Designing a minibinder against a bacterial HEAT repeat protein

A tryptophan sits on one of the target's helices, with arginines close by and a patch of aromatic side chains beyond. This site belongs to a bacterial HEAT repeat domain-containing protein, and the binder facing it has 64 residues.

Target sequence: MKGRKLKKNILELLNSDDLQESLDEICQLPARQAVNPLFSFFYSTNELIRWRAITAMGAVVSGLADQDMESARVVMRRLIWNLNDESGGIGWGSPEAMGEIMARHFRLAEEYAFLLESYVNEQGNYIEHPILQRGVLWGLGRLAHSRPGLVNHAPPFLLPFMRSQDAIHRGLAVWTAGVLDRELTKPLLQYLSNDNAIIKIFIDMQFLEVTVGQLAREAISKL

Starting binder: PVDLDDMEADDQFEFMEREDRMLVSWTFPGDRENFKALLKEEGGYTDRQADKVYRRFKYLLDNQ

Predicted starting complex, target first:
């Protein structure tokens, strides 16, 4: 089957009404065949298709790792490579996909969690582009909610994002901080509890419109 | 210029694997100047950009 035809079939599945059913169908495809079409949807102008493609990539690559770990590592290195051109936009969806894959697969998380964490570390592999920073914070948060022990050095690195002028930065940093050690972040979580900025965030396979303050109060309630 | 959409679906991943082997071989055994020269000559990277790419992949390889 030509890649163009498979890409069209996957797009139809991503457009369906039931995302979980569509993920199950995509995961029945040969994983090595599904990867490249899914990469192409990270650049879709349709935001829902982009986020559904990121979710599907997590499921597909997690299954691929169970069958052939080295093939999954090839995908991980491609995601990392795509992030090296911060000015070109080819890194869109990459940090989110890293987080989704690692949230779904423990062995890949053990190997790569440190690198995703390093993208918020100013003394590490810090990502400077503000839009890519949103993706890094989401990917880190997705991983932290599944495997907080693998990103337990992250809390100090979240503080600048909790102070950011970008409300999406603040909300994602708060969402991430809520499942990690909060000794350093608690004062800012309390301050941000009154932050009325509205953001849209993709959680549990759907978009939610919430305030930064709502996320901060939820983070505090988990103490 | 390769159009991945015109490949058979099986061949797209094999093409990506070939590119991955080139990337890994360029960073191992950690020859920084040779890796950077390849990026500058083949990809049009500045010296600073090439160094950043090298450090990210060297960091990954040293921690596997």

All structures and outcomes here are computed, with each change judged from a predicted interface and never measured. Each variant is compared with the parent, the best design so far. Substitutions are always in the binder, and the partners they touch are in the target.

What does M7->W/E8->V do in the binder's N-terminal loop? Result: the variant ranks far lower and cannot be placed reliably on the target. In the parent, M7 pairs its backbone with target G3, while E8 forms a salt bridge with K2 and a hydrogen bond to the backbone of M1. Valine can supply neither side-chain interaction, although the bulky tryptophan may share the blame.

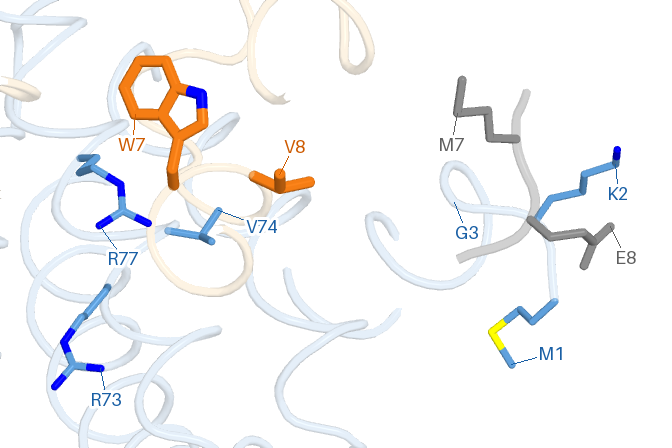
M7->W/E8->V overlaid on the parent's pose near target M1, K2 and G3, with old side chains gray, new ones orange and target residues blue. Dashes in these pictures mark polar contacts in a single prediction; the text counts only contacts that most of the models share.

How does L60->I/N63->Q fare in the binder's third helix? Result: it is predicted to be tolerated, with no real gain, so the parent stays. L60 lies against target R77, Y112 and F114, whereas isoleucine meets I80, Y112 and L115. Q63 gives up the contact N63 has with F114. This largely hydrophobic patch seems to accept either branched side chain.

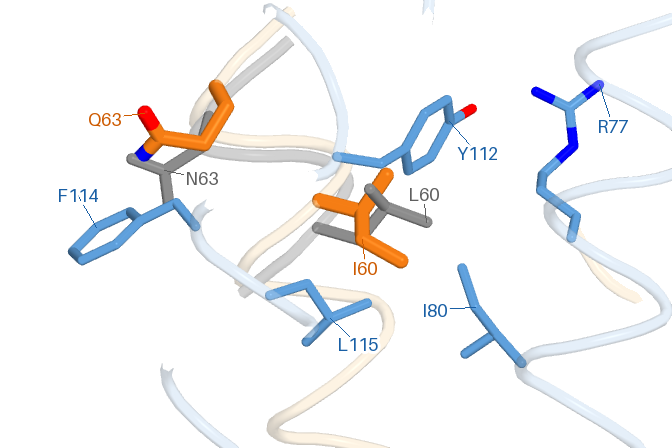
L60->I/N63->Q beside target I80, Y112, F114 and L115.

What about A9->V, where the first helix begins? Result: it is predicted to be severely damaging, leaving no trustworthy binding pose. A9 makes a backbone hydrogen bond with target M1 and rests against Q33. A larger side chain might crowd this junction, but without a pose that is a guess.

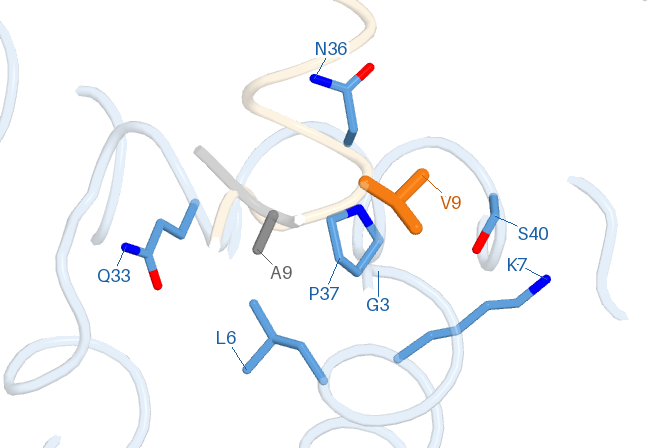
A9->V overlaid on the parent's pose near target L6, Q33 and N36.

What follows from Q49->E/R56->Q in the third helix? Result: the variant ranks far higher and becomes the parent. R56 hydrogen-bonds to target N84 and the L83 backbone, forms a salt bridge with E86 and touches N125. Glutamine keeps N84 and N125, hydrogen-bonds to Y119 and nestles against L115 and Y119. Binder K52 also gains contact with N125, and F57 with R77.

The shorter, neutral amide plausibly fits this partly hydrophobic niche better. Position 49 has no lasting partner before or after, but the two substitutions are not separated, so the credit belongs to the pair.

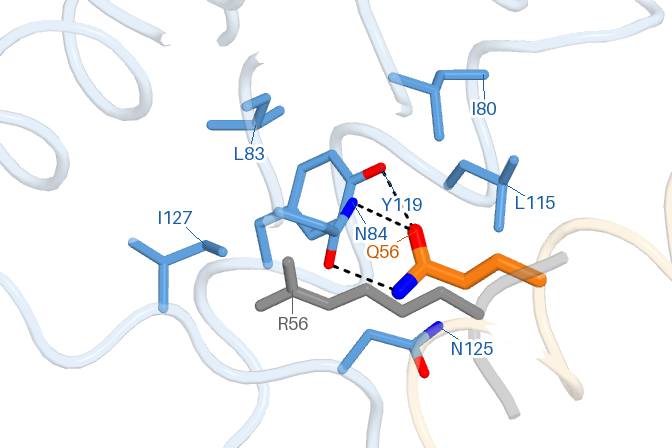
R56->Q among target N84, L115, Y119 and N125.

How does the N-terminal loop respond to D5->W/E8->V? Result: the variant ranks much worse, and its position on the target is uncertain. D5 pairs its backbone with target R4 and forms salt bridges with R4 and K7. Both substitutions remove acids facing a basic segment, a likely cause. E8->V has now appeared in two poor variants, though never alone.

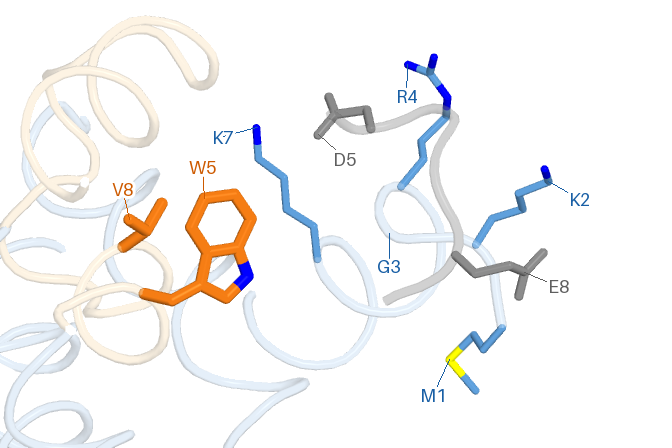
D5->W/E8->V overlaid on the parent's pose near target K2, R4 and K7.

What does A9->V do in the present parent? Result: it is predicted to be advantageous and is carried forward. Valine keeps the backbone bond to target M1 and the contact with Q33, and adds nonpolar contact with M1 and L6. Elsewhere, binder E19 and Y45 engage W81, while K52 loses N125.

The same substitution was severely damaging before Q49->E/R56->Q. A better-seated third helix may let valine fill this space, though the contacts do not establish why. A verdict on a substitution can depend on its background.

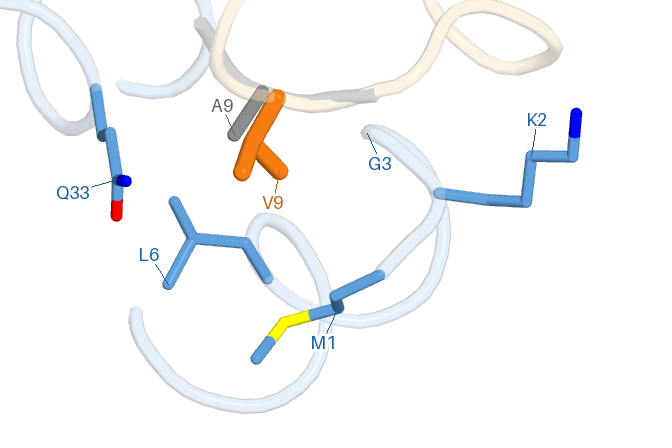
A9->V beside target M1, L6 and Q33.

Where does P29->Q/Y45->M, in the first helix and a later loop, leave the design? Result: it outperforms the parent in silico and replaces it. Y45 touches target W81 and D85 and hydrogen-bonds to the W81 backbone; methionine instead lies along N84 and D85. Binder F13 gains a backbone hydrogen bond to N36, and K52 bonds to the backbone of Y126. Position 29 stays off the interface. Flexible methionine may let the binder settle better, but either substitution could be responsible.

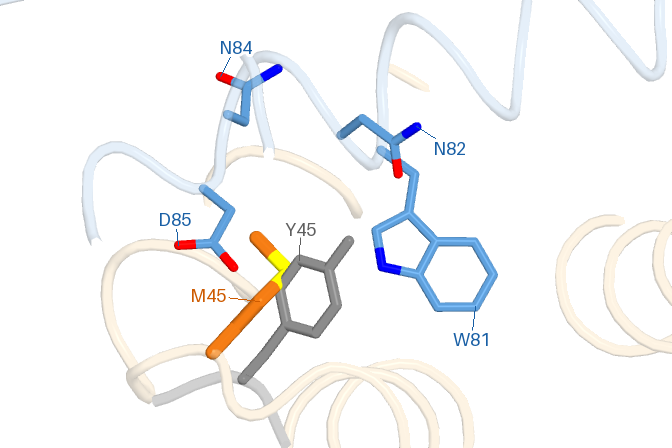
Y45->M near target W81, N84 and D85.

What happens with E19->W/M22->A in the first helix? Result: the ranking is essentially unchanged, and the parent is kept. Tryptophan retains E19's contact with target W81 but forfeits its salt bridge with R78, which therefore looks dispensable. Neither residue at position 22 has a regular partner.

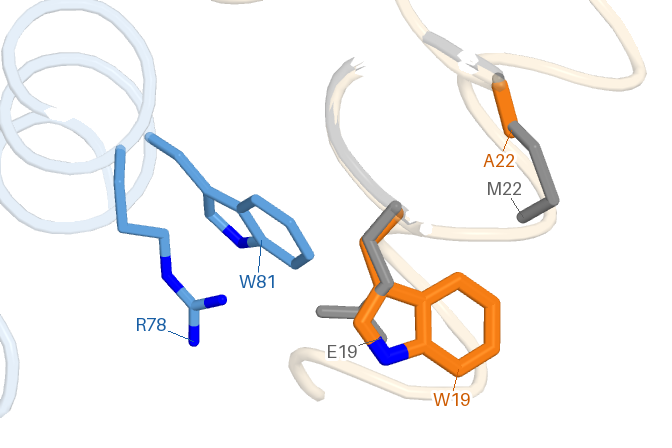
E19->W/M22->A near target R78 and W81.

What is the effect of F57->K in the third helix? Result: it underperforms badly in silico and is dropped. F57 rests against target R77, whereas lysine only grazes R77, I80 and W81, and binder E19 loses W81. Replacing a broad ring with a positive charge beside an arginine probably costs packing and adds repulsion.

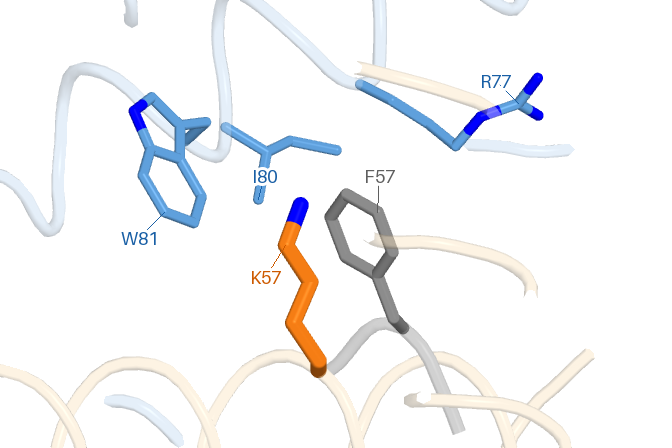
F57->K beside target R77, I80 and W81.

How do the first-helix substitutions E14->D/E19->W compare? Result: they rank level with the parent, which stays. E14 only brushes target R32, while aspartate forms a salt bridge with it. W19 again touches W81 without bridging to R78. One ion pair is traded for another, to no net benefit.

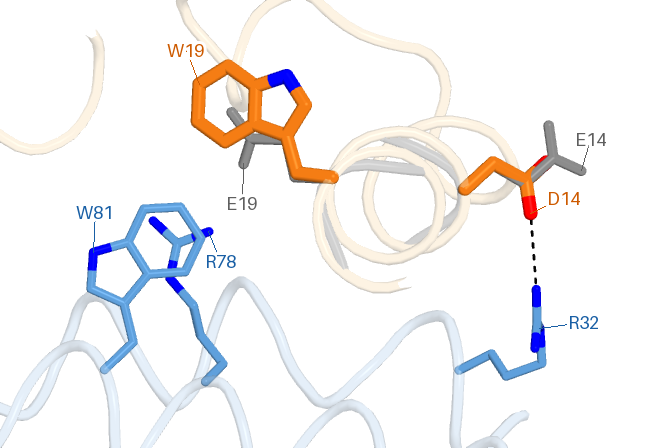
E14->D/E19->W with target R32, R78 and W81.

What does D10->E do near the start of that helix? Result: the variant ranks far lower, with no dependable placement on the target. D10 hydrogen-bonds to target Q33. Glutamate keeps the charge and adds only a methylene, so reach and local geometry probably matter here.

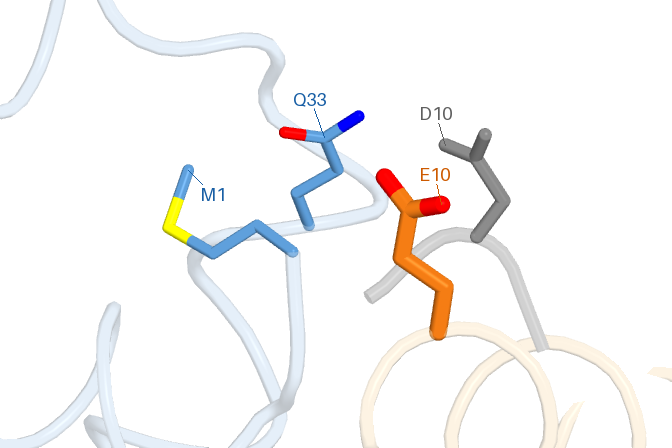
D10->E overlaid on the parent's pose near target M1 and Q33.

And E14->D by itself? Result: it is predicted to be neutral and is not retained. The salt bridge with target R32 appears again, yet adds nothing evident, perhaps because binder E17 already pairs with that arginine.

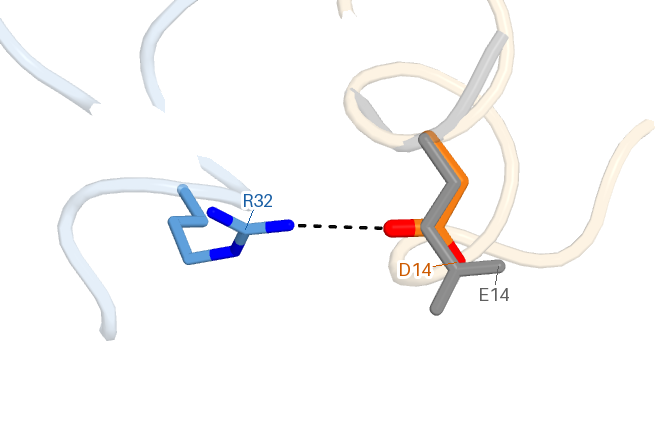
E14->D beside target R32.

What comes of D5->N/L39->E, in the N-terminal loop and second helix? Result: the pair is predicted to be strongly damaging and is discarded. N5 keeps the backbone bond to target R4 but loses the salt bridge with K7. E39 abandons L39's contact with W81, and binder D6 loses its backbone bond to K2. Lost charge pairing and lost hydrophobic cover are both plausible causes.

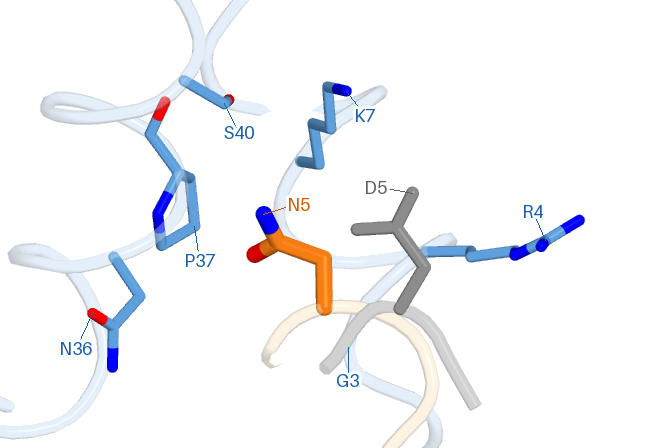
D5->N near target R4 and K7.

How does E14->D/R55->Q, spanning the first and third helices, perform? Result: it ranks neither better nor worse, so the parent stands. D14 once more bridges to target R32. Position 55 makes no persistent contact as arginine or glutamine, which may explain its tolerance.

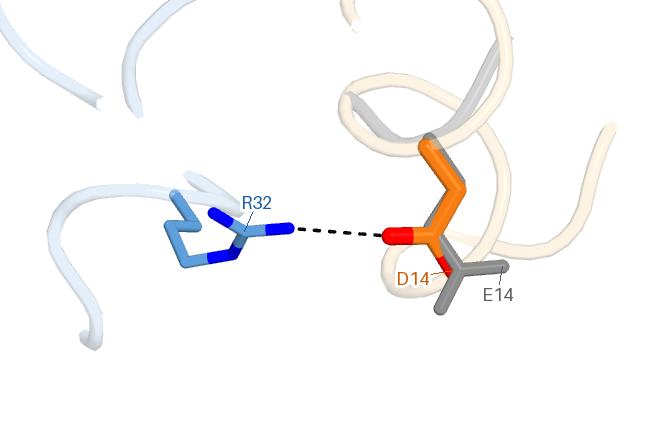
E14->D and target R32.

What about E14->I/R48->E, in the same two helices? Result: it is predicted to be tolerated, without displacing the parent. Isoleucine skims target R32 just as glutamate does, and position 48 stays clear of the target. Binder E49 gains hydrogen bonds to S87, with no evident reward. Position 14 apparently needs no charge.

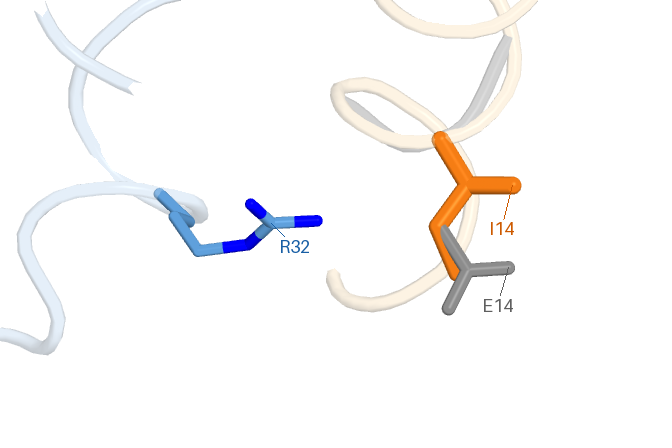
E14->I beside target R32.

What does E49->P/Y59->F do in the third helix? Result: the variant ranks about the same and is not adopted. E49 hydrogen-bonds to the backbone of target E86 but sits near the like charge of D85. Proline removes both interactions and only grazes N84, so the effects may cancel. F59 keeps Y59's contact with F114, suggesting that the hydroxyl is unnecessary.

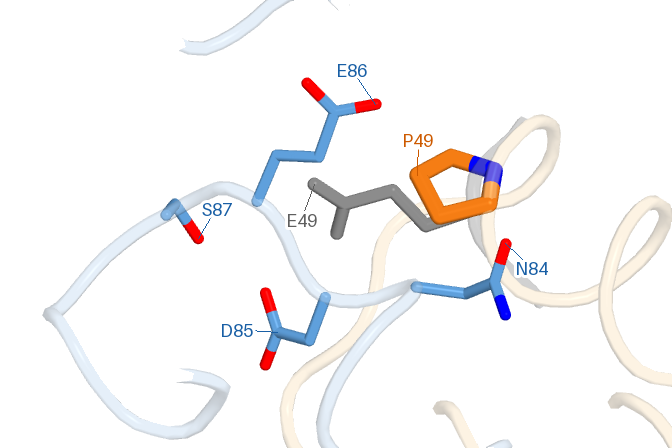
E49->P near target N84, D85 and E86.

The best design overall carries A9->V/P29->Q/Y45->M/Q49->E/R56->Q. It ranks far above the start, and its interface is predicted with confidence.

Final binder: PVDLDDMEVDDQFEFMEREDRMLVSWTFQGDRENFKALLKEEGGMTDREADKVYRQFKYLLDNQ

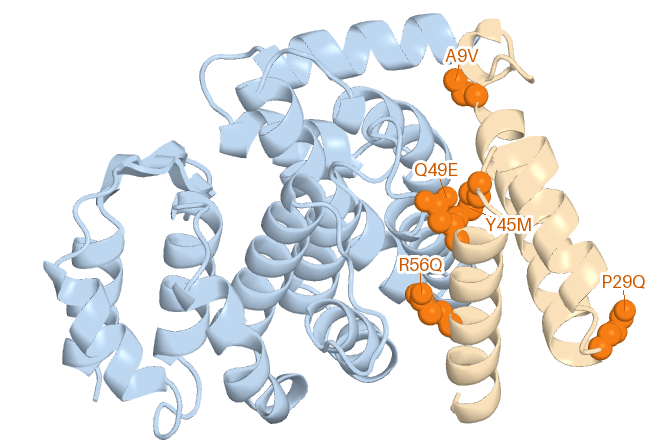
The final complex, with the target pale blue, the binder pale orange and side chains that differ from the start as orange spheres.

What, then, does this target want? At its basic N-terminus, the predictions favor acids at binder positions 5, 6 and 8 facing K7, R4 and K2, alongside backbone pairing. They favor the short aspartate at 10 for Q33, and valine at 9 against M1 and L6, though only in the background carrying E49 and Q56.

In the modelled core, binder F13 and M16 cover target V74, while L23, L39 and V53 surround W81, with E17 and D20 pairing with R32 and R77. Most of these are never varied, so their roles rest on contacts alone. The predictions favor phenylalanine at 57, an aromatic ring at 59 and a branched hydrophobic residue at 60. Glutamine at 56, reaching N84 and Y119, and methionine at 45 are each favored as part of a pair.

Positions 14, 19, 22, 48, 49, 55 and 63 appear permissive, and an added salt bridge to R32 brings no predicted gain. The predictions argue against stripping acids from the N-terminal loop, lengthening D10, or putting charges at 39 and 57, where hydrophobic side chains meet the target around R77 and W81.